A helix tyrosine, lying against both a proline and a phenylalanine of the starting nanobody, was the most distinctive residue of this site on a SpoVG family protein from Bacillota.

Target sequence: MEITDIRMNLLDNAGGVKAIGSFSLDNSFAVRGMRVMEDKKGRNFVAFPSRERANGDYEDIAFPLSKEFYHQITDAFMKEFHRKQEEMASQEQDKFQDQGQKPTEDVPKPHRGRGR

Starting nanobody (VHH): QLQLVESGGGLVQAGGSLRLSCTASGSSNYMGWFRQGPGKEREFVAVINVRFGSTYYVDSVKGRFTISRDNAKNTLYLQMNSLKSEDTAVYYCAALLAPFDWDHAYWGKGTRVTVSS

In silico complex, binder last:
Amino acid sequence: MEITDIRMNLLDNAGGVKAIGSFSLDNSFAVRGMRVMEDKKGRNFVAFPSRERANGDYEDIAFPLSKEFYHQITDAFMKEFHRKQEEMASQEQDKFQDQGQKPTEDVPKPHRGRGR
Amino acid sequence: QLQLVESGGGLVQAGGSLRLSCTASGSSNYMGWFRQGPGKEREFVAVINVRFGSTYYVDSVKGRFTISRDNAKNTLYLQMNSLKSEDTAVYYCAALLAPFDWDHAYWGKGTRVTVSS
């Protein structure tokens, strides 16, 4: 079973959630609700899709049944996480070089300027 | 935060049986047992998905050890049968944040099991 089509969005400030994303199995079955989390020691780990139970606890609703498949999924997901972080860092570096290395901006809110 | 307390360790003859218990002060989706023998690294023994009930064992204990959980008592068990001297170790209860993720686990203090010949 092949891990395919990993998709991910980085997050800045979501209470220990560093990214959200999805993957597909053999381009045929999608798993959404994957997260990259940060533990209390600042280390990243992959969390599987979960739902809130009536008592406020969470339970995983899609998860690997073997250690080998767990590593297959999480290694692929963490590789994409690091690639996205490197891509974002390069984009920020390019902005600084384009702007004479002054990254702070007085940026107006873009949605208010639309259609006017 | 999560507190894990193991009990049930002791001295037992080879071929004997022992049941370990672990009480938890909170909930976790995945719970397991690990062990550390003399001069060895801590190694995986068994894990259970608490709500789904699926289990996974290291090969050396399959057919001899059984992991189980009493959800009402929030208690994890390890039934150890046909014990061998190589099963001598400190046994640790663990709660995992993700399946098979030993690096992000909460650990108990451990309970010692000694298997004498």

Structures and effects on binding were all computed rather than measured, with each outcome resting on how a structure prediction model rated the interface. Numbering is sequential along each chain, not by an antibody scheme.

## Mutant 1: A98->I

A98->I, in CDR3, made the nanobody far less likely to bind than the starting design, by the model. The alanine had only grazed the target's F45 and V46. With isoleucine, the nanobody could not be placed reliably. The loop, as it stood in this sequence, may have been unable to accommodate a larger, branched side chain.

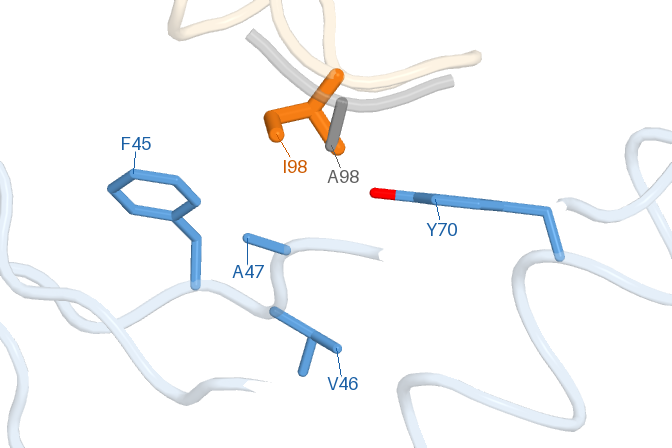
A98->I is shown near the target's F45, V46, A47 and Y70, with the old side chain gray, the new one orange and target residues blue. Here and below, any dashes link polar atoms that lie close in one sampled model; only those that persist from model to model count as bonds in the text.

## Mutant 2: D101->K + H104->F

The calculation strongly disfavored D101->K + H104->F. In CDR3, H104 had hydrogen-bonded to the target's D39 and lain against its strand residues D39, R43 and F45, while the nanobody's D101 made little contact. The mutant had no dependable binding arrangement. Phenylalanine could not supply that hydrogen bond, and lysine reversed a charge, so either change could have been responsible.

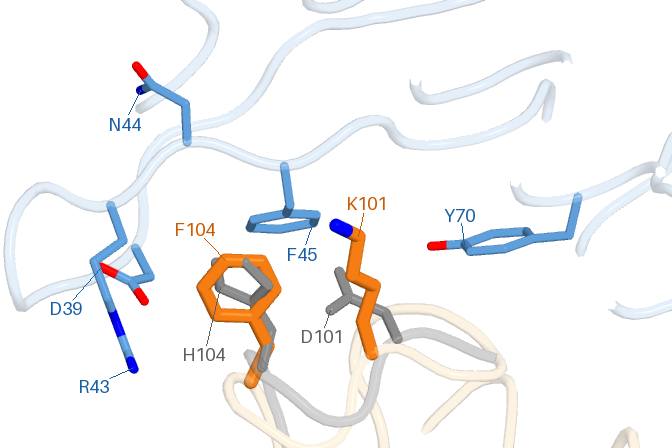
D101->K + H104->F is shown with the target's D39, R43, F45 and Y70.

## Mutant 3: P99->Q

P99->Q came out far behind the starting design in the prediction. This CDR3 proline had nestled against the target's F48, P64 and Y70, and without it the model found no convincing complex. A flexible, polar glutamine probably suited that hydrophobic patch poorly, and it also gave up proline's restraint on the backbone.

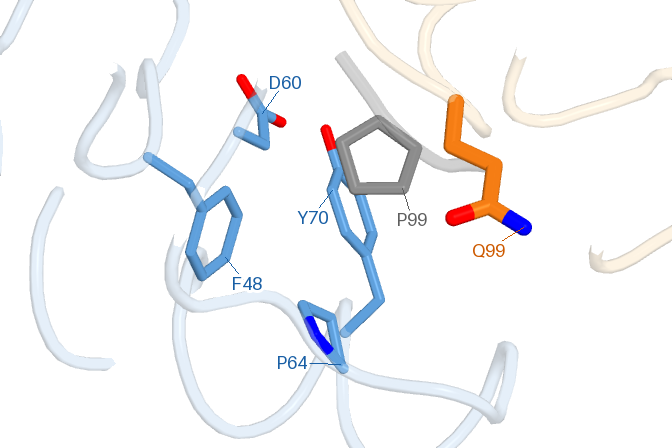
P99->Q appears beside the target's F48, P64 and Y70.

## Mutant 4: P99->F + F100->H

The predicted effect of P99->F + F100->H was strongly negative. Next to the proline, the nanobody's F100 had covered the target's L65, S66, K67 and Y70, where a loop runs into a helix. The mutant's position was uncertain. Phenylalanine may have been too bulky to replace proline, or histidine too polar to replace phenylalanine.

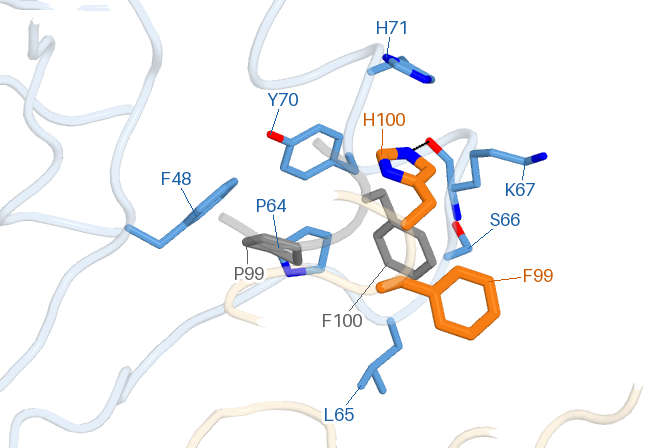
P99->F + F100->H is drawn with target residues including F48, P64, L65 and Y70.

## Mutant 5: S54->G + H104->S

S54->G + H104->S gave a much poorer predicted binder. S54, in CDR2, had only skimmed the target's F63 and L65, and no trustworthy complex emerged for the mutant. Serine at 104 was plausibly too short to reproduce histidine's contacts with the target's D39 and F45, although glycine could also have loosened CDR2.

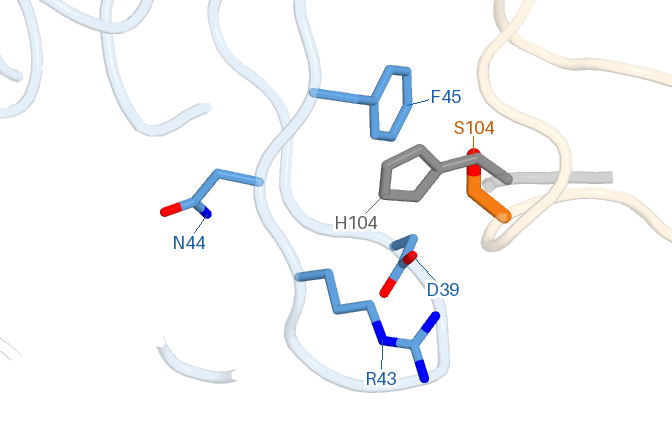
H104->S is shown with the target's D39, R43, N44 and F45.

## Mutant 6: N29->H + P99->F

With N29->H + P99->F, the nanobody fell far behind in the prediction. N29, in CDR1, had sat at the fringe of the target's Y58, E59 and D60, and the mutant could not be positioned with confidence. Losing the proline's fit against the target's F48 and P64 would agree with the earlier replacements at 99, but the histidine's effect was not isolated.

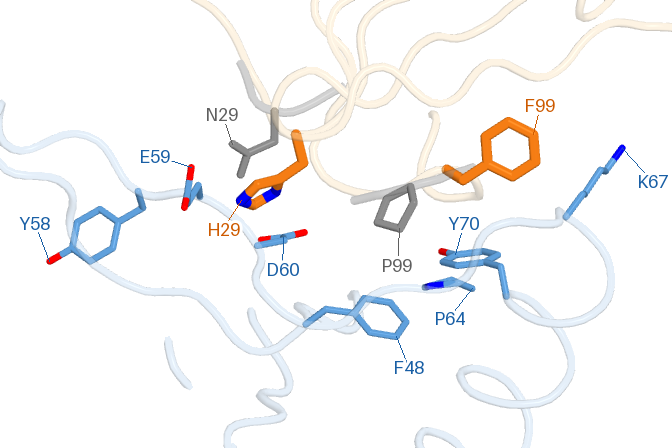
N29->H + P99->F is laid onto the earlier design's pose, near the target's F48, E59, D60, P64 and Y70.

## Mutant 7: Y30->F + D101->I

Y30->F + D101->I was heavily disfavored by the calculation, leaving the starting design as the running best. Y30, in CDR1, had rested on the target's D60 and hydrogen-bonded to it. The model settled on no clear arrangement for the mutant. Removing tyrosine's hydroxyl was one plausible cause, and putting a hydrophobic residue in place of the CDR3 aspartate was another.

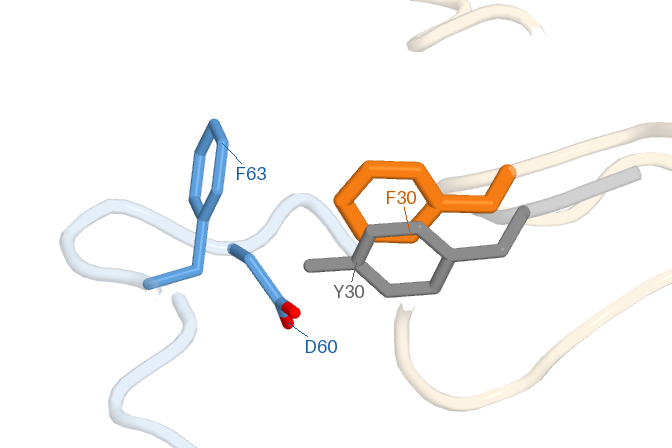
Y30->F appears next to the target's D60 and F63.

## Mutant 8: N29->Q + A105->G

N29->Q + A105->G came out ahead in the prediction and became the running best. Where asparagine had hardly reached the target, the longer glutamine lay against its strand residues E59 and D60 and hydrogen-bonded to the D60 backbone. Position 105, in CDR3, made no lasting contact before or after.

Elsewhere, the nanobody's F100 gained contact with the target's P64, while its Y56 lost packing against the target's S66 and a hydrogen bond to E68. Glutamine's reach offered a likely explanation, but glycine may also have helped by altering the loop.

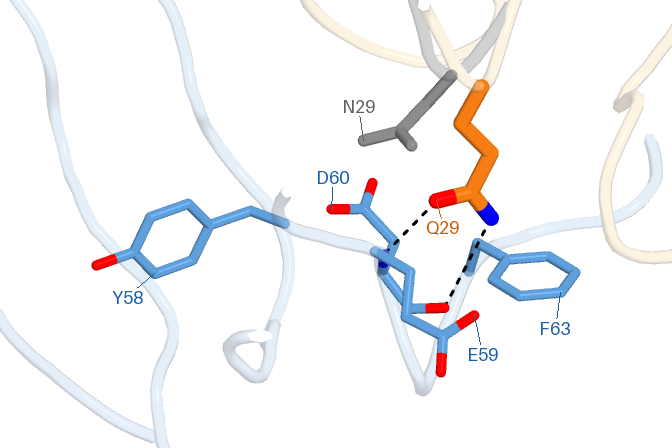
N29->Q is shown with the target's Y58, E59, D60 and F63.

## Mutant 9: S28->T + W102->E

The calculation favored S28->T + W102->E, and both changes were carried forward. In CDR3, W102 had merely brushed the target's K67, and neither new residue held a steady contact. The nanobody's Y56 regained the target's S66. Against that, its S27 lost a hydrogen bond to the target's D57, and its L97 and F100 drew away from the target's F45 and P64, respectively.

These contacts did not explain the gain. Exchanging a little-used tryptophan for a charged residue may have suited the loop's conformation, but threonine in CDR1 could also have contributed.

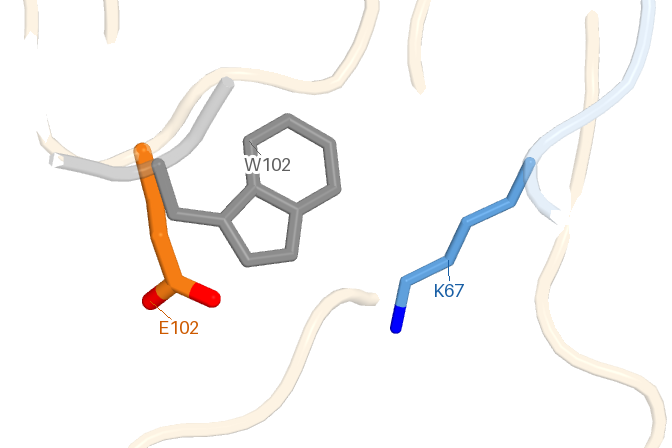
W102->E is drawn with the target's K67.

## Mutant 10: F52->Y

F52->Y left predicted binding about the same and was not kept. Either ring at this CDR2 position lay against the target's loop residues F63 and L65. The aromatic surface seemed to do the work, with the hydroxyl tolerated but finding no partner on the target.

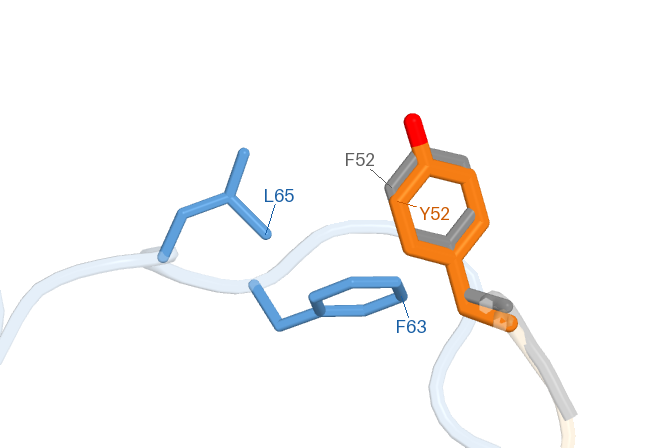
F52->Y appears beside the target's F63 and L65.

## Mutant 11: D101->G

D101->G had a large negative predicted effect. The aspartate had been only marginally in touch with the target's F45 and Y70, and glycine held no contact, yet the nanobody shifted on the site. Its N49, Y56 and P99 lost their respective contacts with the target's F63, S66 and F48. A salt bridge from its R51 to the target's D57, and packing of its L97 and F100 against the target's F45 and P64, did not compensate.

The aspartate therefore probably helped to shape CDR3, a role that a very flexible glycine could not fill.

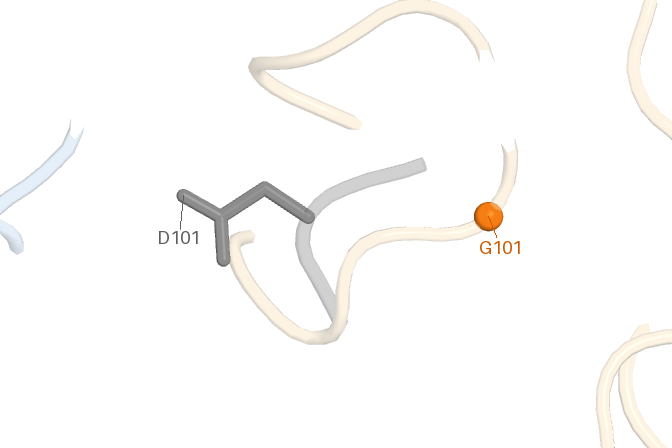
D101->G is shown with the old binder laid onto the new pose and no target residue close enough to draw.

## Mutant 12: Y30->R

By the model, Y30->R was much less likely to bind than the running best. Arginine formed a salt bridge with the target's D60, replacing tyrosine's hydrogen bond and packing. The nanobody's P99 also lost contact with the target's Y70, although its Q29, R51 and L97 gained contacts with the target's Y58 backbone, D57 and F45, respectively.

A complementary charge was apparently no substitute for a rigid ring that could both cover the aspartate and present a hydroxyl to it.

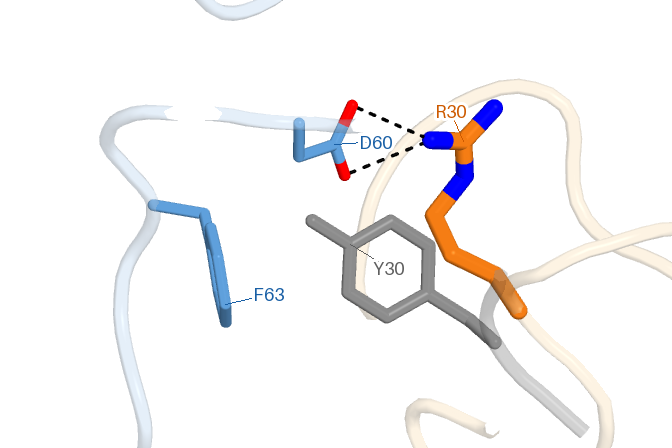
Y30->R is drawn near the target's D60 and F63.

## Mutant 13: Y56->W + H104->L

Y56->W + H104->L was a far poorer predicted binder. In the running best, Y56 at the edge of CDR2 lay along the target's S66 and K67 and hydrogen-bonded to its helix residue E68. The mutant yielded no reliable complex. Tryptophan added bulk and lacked the hydroxyl, while leucine could not keep histidine's bond to the target's D39, so either polar anchor may have been the costly loss.

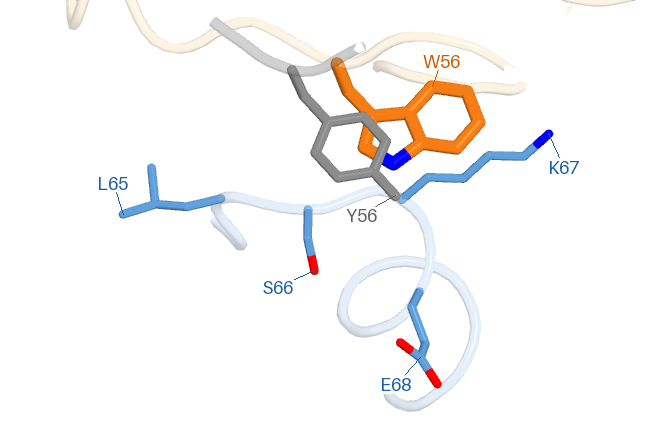
Y56->W is shown with the target's L65, S66, K67 and E68.

## Mutant 14: A98->I

A98->I, now made in the running best from mutant 9, had a positive predicted effect and was kept. Alanine had scarcely met the target's V46 and Y70, whereas isoleucine settled against its F45, A47 and F48, a hydrophobic surface well suited to a branched aliphatic side chain. The nanobody's D103 also gained packing and a salt bridge with the target's R43, while its P99 lost contact with the target's Y70.

The same change had been strongly disfavored in the starting design. The intervening changes, perhaps those at 102 and 105 in the same loop, presumably let CDR3 accommodate isoleucine, though none was tested separately.

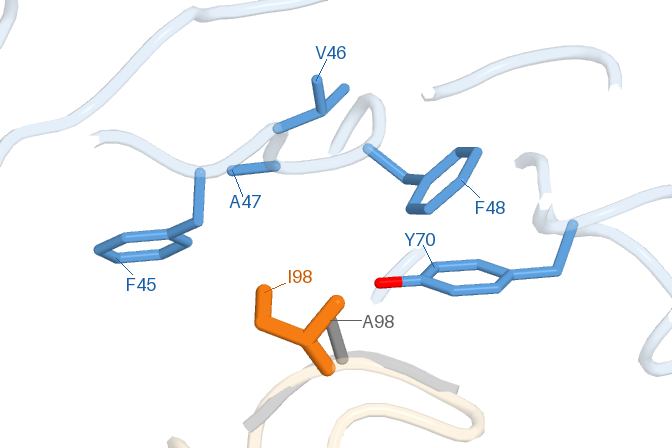
A98->I appears among the target's F45, V46, A47, F48 and Y70.

## Mutant 15: Y30->L + S54->D

The prediction put Y30->L + S54->D far behind the new running best. The mutant's placement was too uncertain to read contacts from. Leucine could not retain tyrosine's hydrogen bond to the target's D60, and aspartate brought a charge to a position bordering the target's hydrophobic L65. Either could have accounted for the drop.

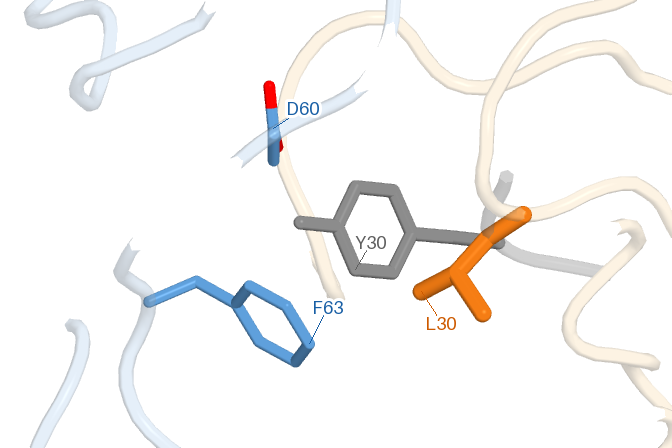
Y30->L is shown beside the target's D60 and F63.

## Mutant 16: R51->G + Y56->F

R51->G + Y56->F was strongly disfavored by the calculation. R51, in CDR2, had leaned on the target's R53 and E59 despite the like charge of the two arginines. The model gave no firm placement for the mutant. Glycine removed that repulsion along with the packing, and phenylalanine lacked the hydroxyl to bond with the target's E68. Their separate costs remained unknown.

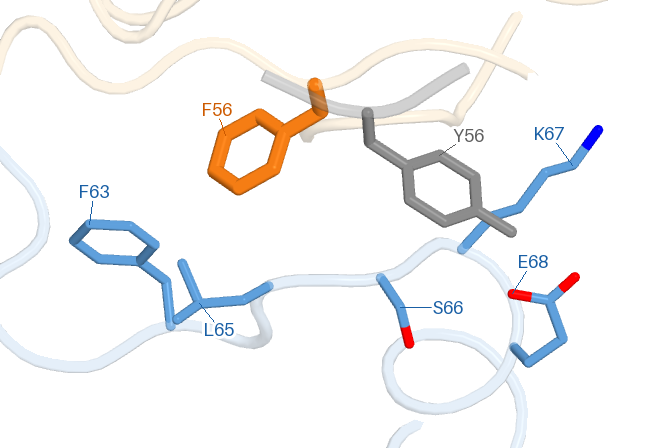
Y56->F is drawn with target residues including S66, K67 and E68.

## Mutant 17: R51->D + F100->G

R51->D + F100->G made binding far less likely, by the model, and was not kept. Aspartate might have complemented the target's R53, but it was much shorter than the arginine it replaced. Glycine removed the ring that had covered the target's L65, S66, K67 and Y70. No credible complex remained, and the loss of that ring could have masked any effect of the charge reversal.

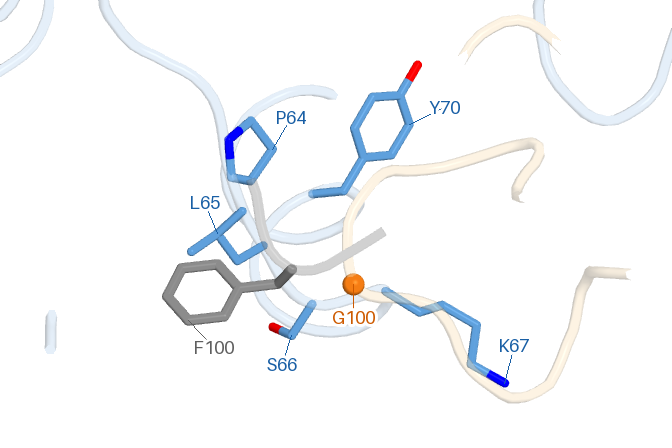
F100->G is shown with the target's P64, L65, S66, K67 and Y70.

## The final design and what the target wants

The best design overall was mutant 14, which carried S28->T + N29->Q + A98->I + W102->E + A105->G. It was a far better predicted binder than the starting design, with a confidently modelled interface.

Final sequence: QLQLVESGGGLVQAGGSLRLSCTASGSTQYMGWFRQGPGKEREFVAVINVRFGSTYYVDSVKGRFTISRDNAKNTLYLQMNSLKSEDTAVYYCAALLIPFDEDHGYWGKGTRVTVSS

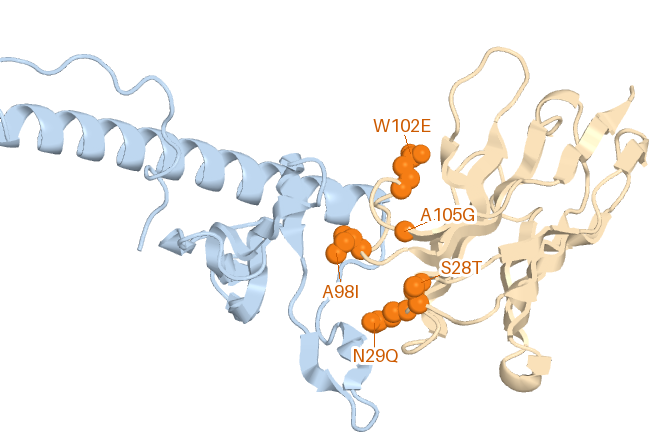
The whole final complex is shown with the target pale blue, the binder pale orange and the side chains that differ from the start as orange spheres.

The predictions favored a hydrophobic center in CDR3: isoleucine at 98 against the target's F45, A47 and F48, proline at 99 against its F48 and P64, and phenylalanine at 100 across its L65, S66, K67 and Y70. Isoleucine was favored only after the other retained changes were in place. At nanobody position 52, either phenylalanine or tyrosine served to cover the target's F63 and L65.

Around that center, the favored design used side chains that combined packing with a polar bond. The nanobody's Q29 and Y30 engaged the target's D60, while its Y56, D103 and H104 paired with the target's E68, R43 and D39, respectively.

The predictions argued most directly against glutamine at nanobody position 99, arginine at 30 and glycine at 101, even though D101 hardly touched the target. Every mutant that replaced the nanobody's R51, S54, Y56, F100 or H104 was also disfavored, but always alongside another change, so the case for keeping each of those was less certain.